The target is a PcfJ domain-containing protein from Alistipes: MRKEDLQRKMQQAQAAEEQFRELKSRFFGISFADGTIRVRVLQSVAEHLLEGELMHHCVFTNNYYARPESLILTAQIGEQHIETIEVSLETFQIVQSRGVCNRPTAYHDRIIGLVEQNMEQIRRCASA

The starting nanobody, numbered sequentially along its chain: EVQLVESGGGLVQAGGSLRLSCVASGITLESRIMAWYRQPPGNERDWVATIYRELAVYADSVKGRFTVSRDNAKNTLYLQMNSLEPEDTATYYCWDARQRIWGQGTLVTVSS

Folding the sequences together gives this model.
């Protein structure tokens, strides 16, 4: 990746942070875990950029941070990002959960279950 | 009591332009996050663009061809659509992030 492209993306992310906070700040701080895997809501546009870079997918370049009905979460073990999850704020269903290069991991079913078990918390924040 | 009313849809030839309007009542648009969505016939609703203050963010499929703007004096949101293609055929909706409400939609049909 060229330096100019990354710098441009970083500037794009910075410019969109206020819009993102207005859209999604009611969900900030949402985090749940099963002892090993922690799932949390991304709290900045910069985190969407980092997630896309680490995971080699298009969560940032396809502007999910600006989609009012899309909530993006990351599943981690320690500091390692395992899967990126999209939840629909229209239906409160998991739209996708994908690991590096858009593939599910061995943890996929656990991640799906963890998000589904905690979906009511997300629903309540959307109604607040 | 909050209402969003879209208008300006119609039949247009490929390559043409069309400007949609969304008139709001019961809310003031000036400082709100607003969005445009579209629903192609027989398909799911697609995000088109989001605007907050001076920042508009667009779906890749419309970037460079569509422009969102607003007129605070008329409490109206606009979608300027240029270089239209048959794939842009859809019912277009405006959306208010605070109330999470939809307008009734306006149909755009792009013929080849």
């Amino acid at each position: 990746m060229r330096k100019e492209d990354l710098q441009r993306k970083m500037q794009q992310a910075q410019a969109a942070e206020e819009q993102f906070r207005e859209l999604k700040s009611r969900f900030f701080g949402i985090s749940f875990a099963d002892g090993t895997i922690r799932v949390r809501v991304l709290q900045s546009v910069a985190e969407h950029l980092l997630e896309g870079e680490l995971m080699h997918h298009c969560v940032f370049t396809n502007n999910y941070y600006a989609r009012p009905e899309s909530l993006i979460l990351t599943a981690q073990i320690g500091e390692q990002h395992i899967e990126t999850i999209e939840v629909s704020l229209e239906t409160f269903q998991i739209v996708q959960s994908r690991g590096v290069c858009n593939r599910p991991t061995a943890y996929h079913d656990r991640i799906i279950g963890l998000v589904e078990q905690n979906m009511e918390q997300i629903r309540r924040c959307a109604s607040a | 009591e909050v209402q969003l009313v879209e208008s300006g849809g119609g039949l247009v030839q490929a390559g043409g332009s069309l400007r949609l309007s969304c008139v709001a009542s019961g809310i003031t648009l000036e400082s709100r996050i607003m969005a445009w969505y579209r629903q192609p016939p027989g398909n799911e609703r697609d995000w088109v663009a989001t605007i907050y203050r001076e920042l508009a963010v667009y779906a890749d499929s419309v970037k460079g061809r569509f422009t969102v703007s607003r007129d605070n004096a008329k409490n109206t949101l606009y979608l300027q659509m240029n270089s239209l293609e048959p794939e842009d055929t859809a019912t277009y909706y405006c959306w208010d992030a605070r109330q999470r409400i939809w307008g009734q939609g306006t149909l755009v049909t792009v013929s080849s």

All structures and binding outcomes here are predicted rather than measured.

## Design 1: position 57

The first substitution is valine 57 to alanine, in CDR2, where the valine rests against the target's Asn63 and Ala66. It is predicted to destabilize the complex greatly, and no reliable binding pose emerges. Alanine is probably too short to cover this patch.

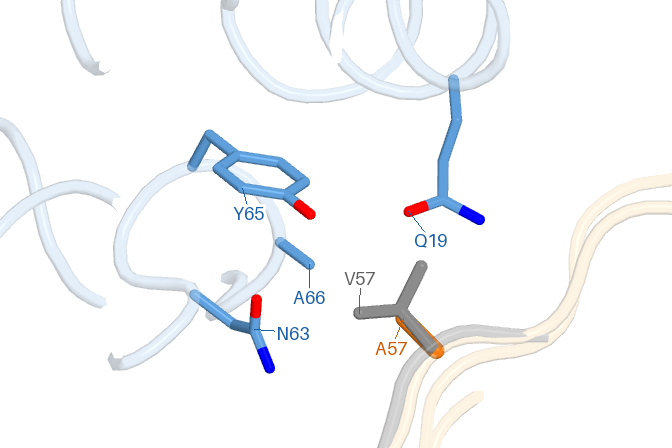
Valine 57 (gray) to alanine (orange), overlaid on the earlier pose, with target Gln19, Asn63, Tyr65 and Ala66 in blue. Throughout, dashed lines are the polar contacts of just the one model drawn; the discussion ignores those that don't recur across predictions.

## Design 2: positions 50, 51 and 58

This design combines threonine 50 to tryptophan, isoleucine 51 to tyrosine and tyrosine 58 to asparagine, all in CDR2. Thr50 meets target Gln19 and hydrogen-bonds to the backbone of target Ala66. Ile51 grazes Gln19, and the Tyr58 backbone bonds to target Asn63. Predicted binding is reduced, and the pose becomes uncertain. Tryptophan may crowd the threonine's site, but the three effects cannot be separated.

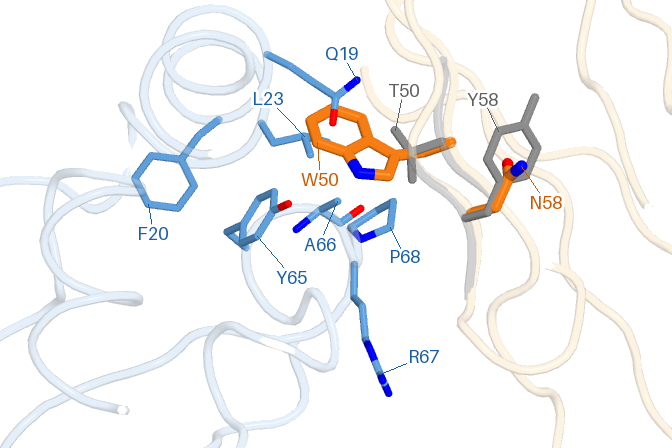
Threonine 50 to tryptophan and tyrosine 58 to asparagine, overlaid on the earlier pose near target Gln19, Leu23 and Ala66.

## Design 3: position 55

Next comes leucine 55 to valine. This CDR2 leucine lies against target Ala16 and Gln19, with its backbone hydrogen-bonded to the latter. The substitution is computed to be unfavorable, and the nanobody cannot be placed with confidence. The shorter, beta-branched valine may fail to reach the target helix.

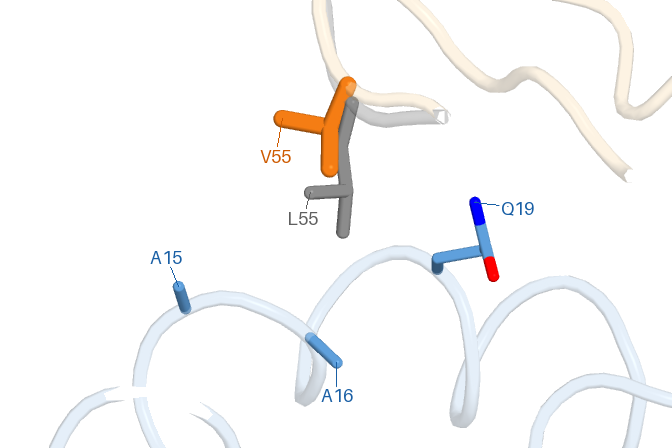
Leucine 55 to valine, overlaid on the earlier pose beside target Ala15, Ala16 and Gln19.

## Design 4: position 57

Valine 57 to glutamine revisits the contact with target Asn63 and Ala66. The predicted effect is negative, so the starting sequence remains the working design. There is no dependable pose to inspect, but a long polar side chain plausibly fits this patch less well than a compact hydrophobic one.

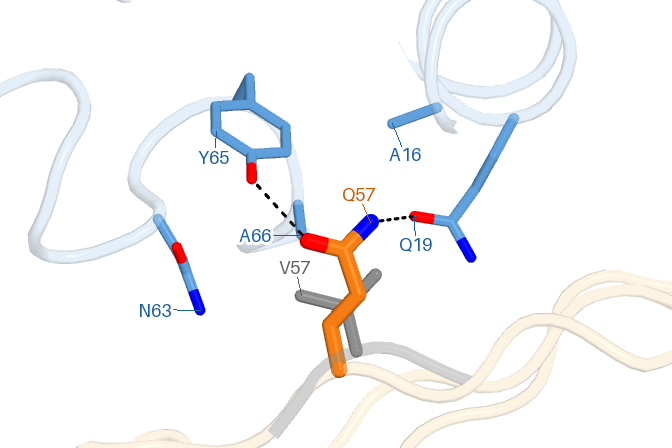
Valine 57 to glutamine, with target Asn63, Tyr65 and Ala66.

## Design 5: position 97

In CDR3, alanine 97 to asparagine enlarges a residue that only brushes target Leu23. The modelled interface improves greatly, and this becomes the working design. Asn97 now sits against Leu23, suggesting that the extra reach fills a gap.

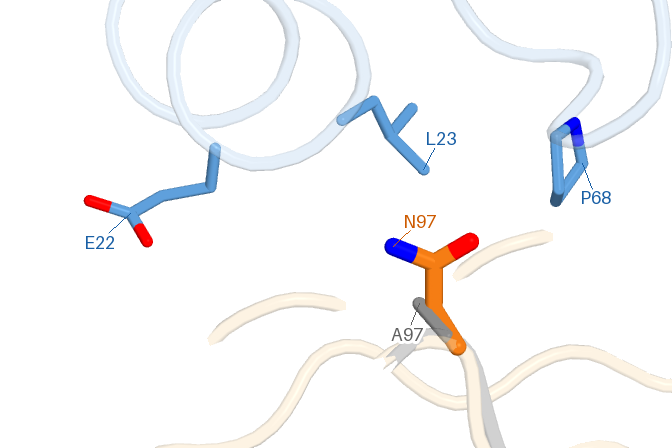
Alanine 97 to asparagine, with target Glu22, Leu23 and Pro68.

## Design 6: position 100

Arginine 100 to leucine replaces a CDR3 residue that forms a salt bridge with target Glu69 and a hydrogen bond to the backbone of target Leu89. Predicted binding is reduced, so arginine stays. Leu100 finds no lasting contact, and new packing of binder Tyr37 against Glu69 apparently cannot repay the lost polar interactions.

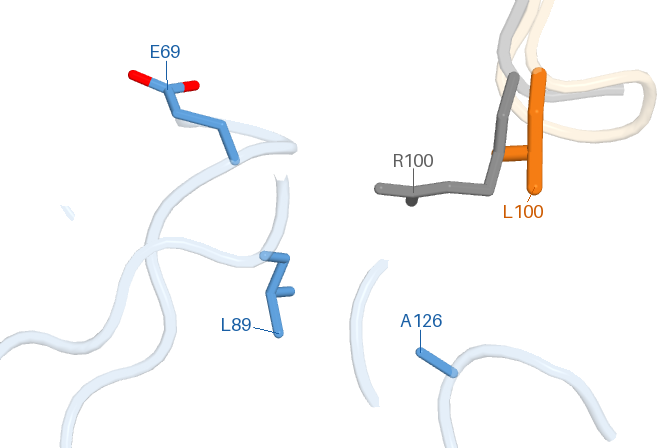
Arginine 100 to leucine, with target Glu69, Leu89 and Ala126.

## Design 7: position 58

Tyrosine 58 to lysine alters the residue whose backbone bonds to target Asn63. Predicted binding is essentially unchanged, and tyrosine is retained. Lysine makes the same bond, as expected for a main-chain contact.

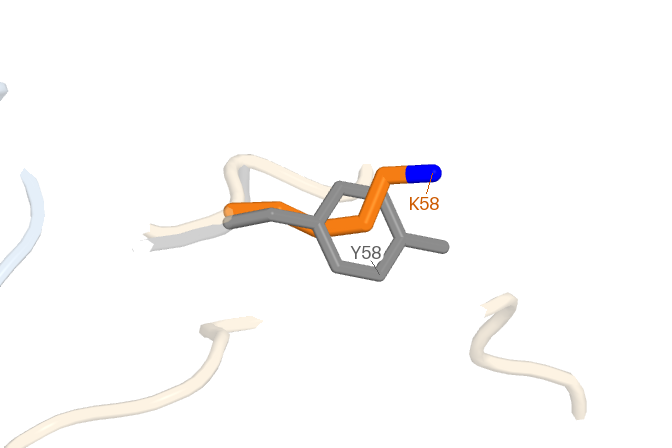
Tyrosine 58 to lysine, with no target residue near enough to draw.

## Design 8: position 51

Isoleucine 51 to valine trims a residue in marginal contact with target Gln19. The predicted effect is about neutral, and the substitution is not carried forward. Valine is just as peripheral, so the missing methyl group probably contributes little.

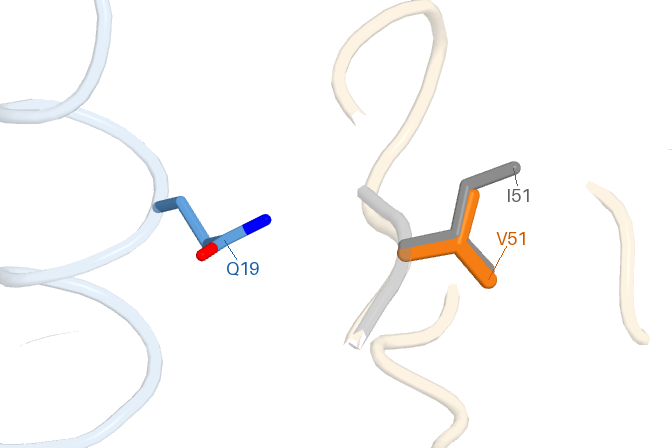
Isoleucine 51 to valine, beside target Gln19.

## Design 9: positions 50, 55 and 57

Here threonine 50 to leucine joins leucine 55 to isoleucine and valine 57 to threonine. On the target, Thr50 bonds to the Ala66 backbone, Leu55 covers Ala16 and Gln19, and Val57 covers Asn63 and Ala66. The modelled interface deteriorates sharply, leaving no trustworthy pose. A leucine side chain cannot make Thr50's hydrogen bond, though altered branching at 55 or added polarity at 57 could matter as much.

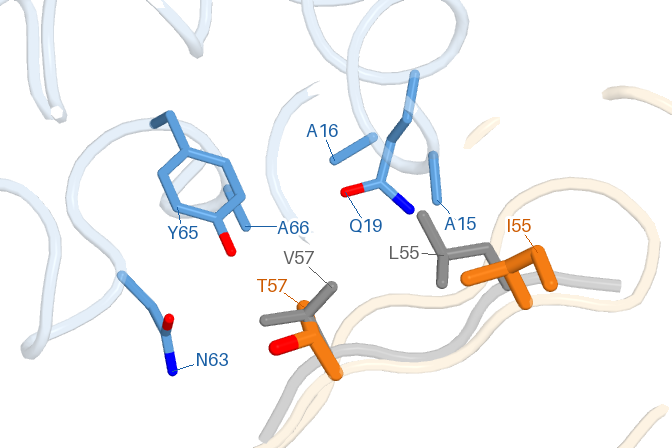
Leucine 55 to isoleucine and valine 57 to threonine, overlaid on the earlier pose near target Ala16, Gln19, Asn63 and Ala66.

## Design 10: position 33

Isoleucine 33 to valine shortens a CDR1 side chain lying against target Glu22 and Leu23. This is predicted to stabilize the complex, and Val33 joins Asn97 in the working design. Valine keeps those contacts, while binder Ala35 now reaches target Pro68. Less bulk may let the surfaces settle closer.

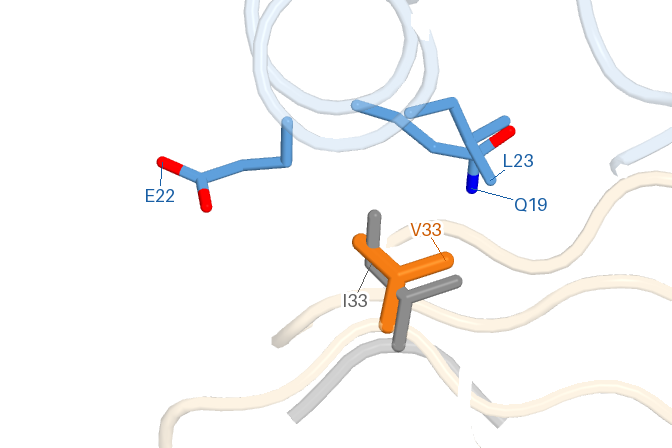
Isoleucine 33 to valine, with target Gln19, Glu22 and Leu23.

## Design 11: positions 33, 50 and 55

The substitutions are valine 33 to histidine, threonine 50 to lysine and leucine 55 to isoleucine. Between them, the old residues touch target Ala16, Gln19, Glu22, Leu23 and the Ala66 backbone. The combination is computed to be highly unfavorable and is dropped.

The nanobody takes a different pose. His33 meets target Leu54, Lys50 pairs with target Glu79 but approaches the like-charged Arg40, and Ile55 lies among target Leu6, Leu49, Leu50 and Glu53. The original site probably cannot accommodate the larger residues at 33 and 50, though neither is tested alone.

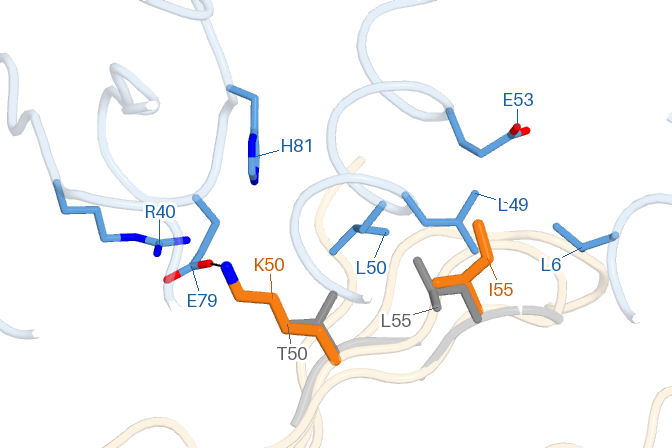
Leucine 55 to isoleucine and threonine 50 to lysine, with the old binder overlaid on the new pose near target Leu6, Arg40, Glu53 and Glu79.

## Design 12: positions 55, 58 and 97

This design makes leucine 55 to tryptophan, tyrosine 58 to phenylalanine and asparagine 97 to lysine. Leu55 engages target Ala16 and Gln19, Tyr58 bonds to target Asn63, and Asn97 touches target Leu23 while bonding to the neighboring Glu22 backbone. The predicted effect is strongly negative, and none is kept.

Trp55 shifts to target Ala15 and loses the Gln19 bond, Phe58 only skims Asn63, and Lys97 keeps the Glu22 bond but leaves Leu23. Binder Arg100 also releases target Leu89. New contacts from binder Tyr52 and Trp95 to target Glu18 and Leu23, respectively, seem not to compensate. Tryptophan may push CDR2 out of place, but its share is not isolated.

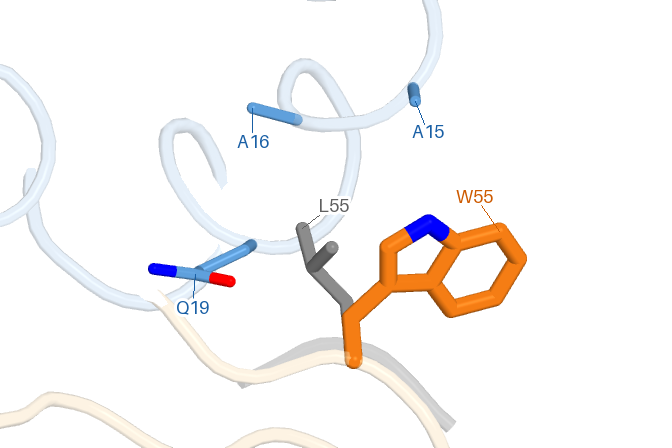
Leucine 55 to tryptophan, with target Ala15, Ala16 and Gln19.

## Design 13: position 52

Tyrosine 52 to phenylalanine removes the hydroxyl from a CDR2 ring spanning target Glu18, Gln19 and Glu22. Predicted binding is about the same, and the working design stands. Phenylalanine covers the same residues, so the ring appears to do the work.

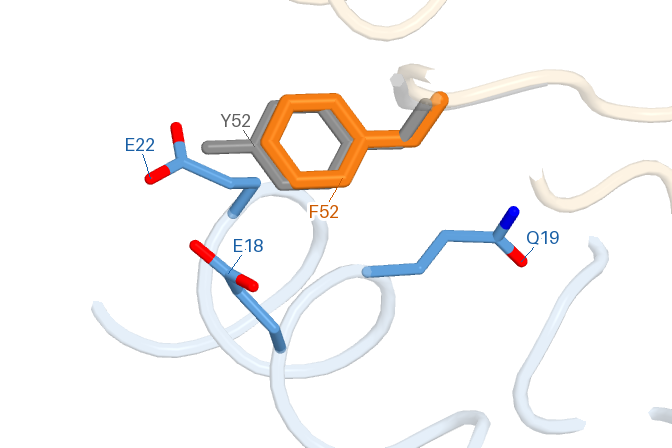
Tyrosine 52 to phenylalanine, with target Glu18, Gln19 and Glu22.

## Design 14: positions 33, 52 and 53

Tyrosine 52 to phenylalanine returns, with valine 33 to alanine and arginine 53 to lysine. Tyr52 spans the same helical patch, Val33 touches target Glu22 and Leu23, and Arg53 in CDR2 forms a salt bridge with target Glu18. The modelled interface improves, and all three enter the working design.

Ala33 retains only Leu23, Phe52 keeps the ring's contacts, and Lys53 both pairs with Glu18 and lies against it. Binder Thr50 gains contact with target Leu23, and binder Arg98 forms a salt bridge with target Glu22. Since Phe52 alone is neutral, the gain likely involves the smaller residue at 33, the lysine, or both.

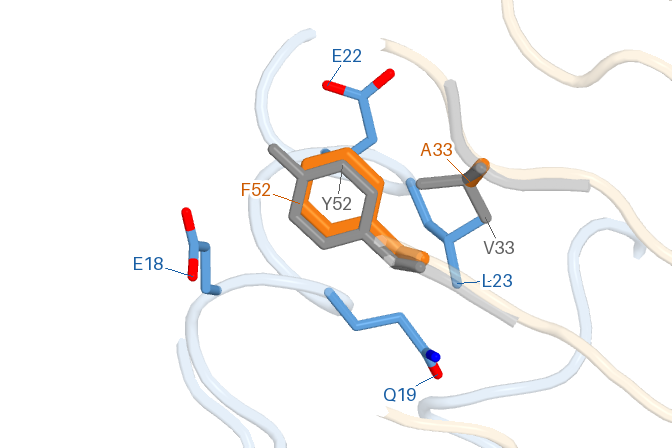
Tyrosine 52 to phenylalanine and valine 33 to alanine, with target Glu18, Gln19, Glu22 and Leu23.

## Design 15: position 55

Leucine 55 to tyrosine puts a ring where leucine meets target Ala16 and Gln19. The predicted effect is roughly neutral, and leucine stays. Tyrosine preserves those contacts and adds target Ala15, but binder Tyr58 loses its bond to target Asn63, perhaps cancelling the gain.

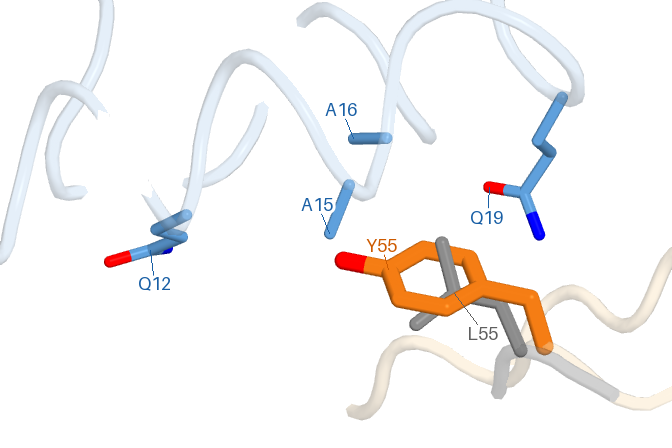
Leucine 55 to tyrosine, with target Gln12, Ala15, Ala16 and Gln19.

## Design 16: position 33

Alanine 33 to aspartate introduces a charge where alanine touches target Leu23. It is predicted to destabilize the complex severely and is discarded. Asp33 still meets Leu23 but sits near target Glu22, making repulsion the likely cause. Binder Thr50 loses its packing against target Gln19 and Leu23. Target Glu69 gives up its bond to binder Tyr37 while gaining contacts with binder Trp95, Arg100 and Trp102.

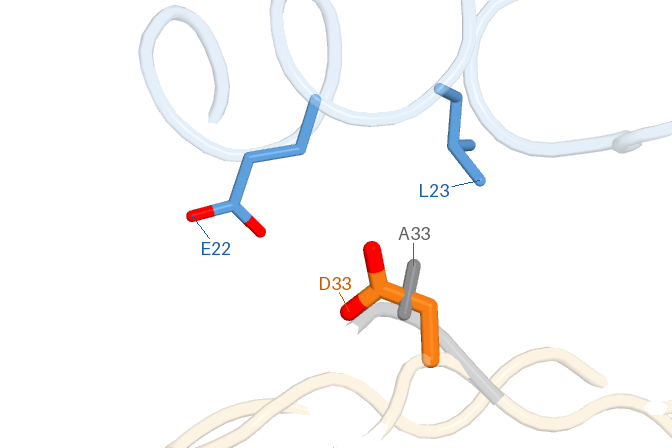
Alanine 33 to aspartate, with target Glu22 and Leu23.

## What the predictions favor

Design 14 is the best overall, with predicted binding much improved over the start and a confidently modelled interface. It carries isoleucine 33 to alanine, tyrosine 52 to phenylalanine, arginine 53 to lysine and alanine 97 to asparagine.

Its sequence: EVQLVESGGGLVQAGGSLRLSCVASGITLESRAMAWYRQPPGNERDWVATIFKELAVYADSVKGRFTVSRDNAKNTLYLQMNSLEPEDTATYYCWDNRQRIWGQGTLVTVSS

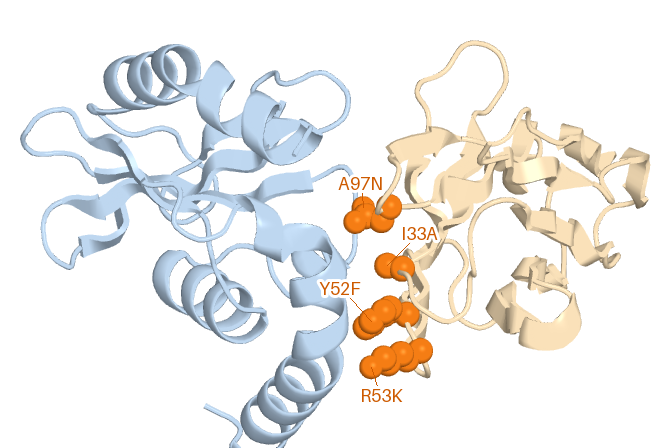
The final complex, with the target pale blue, the binder pale orange and side chains that differ from the start as orange spheres.

Along the target helix from Ala16 to Leu23, the predictions favor a binder with a small, uncharged residue at 33, asparagine over alanine at 97, and an aromatic ring at 52. Positive side chains at 53 and 98 complement target Glu18 and Glu22. Leucine suits position 55, where tyrosine is tolerated and valine is unfavorable.

Against target Asn63 to Glu69, they favor keeping the binder's compact Val57 and hydrogen-bonding Thr50, supported by Tyr37, Trp47 and Trp95. Binder Arg100, which reaches the target's Leu89 backbone, is preferred to leucine. Positions 51 and 58 allow some variation.

The changes to avoid are a negative charge at 33 and a smaller or longer, polar residue at 57. Bulky replacements at 50 and tryptophan at 55 also accompany reduced predicted binding, although they appear only alongside other substitutions.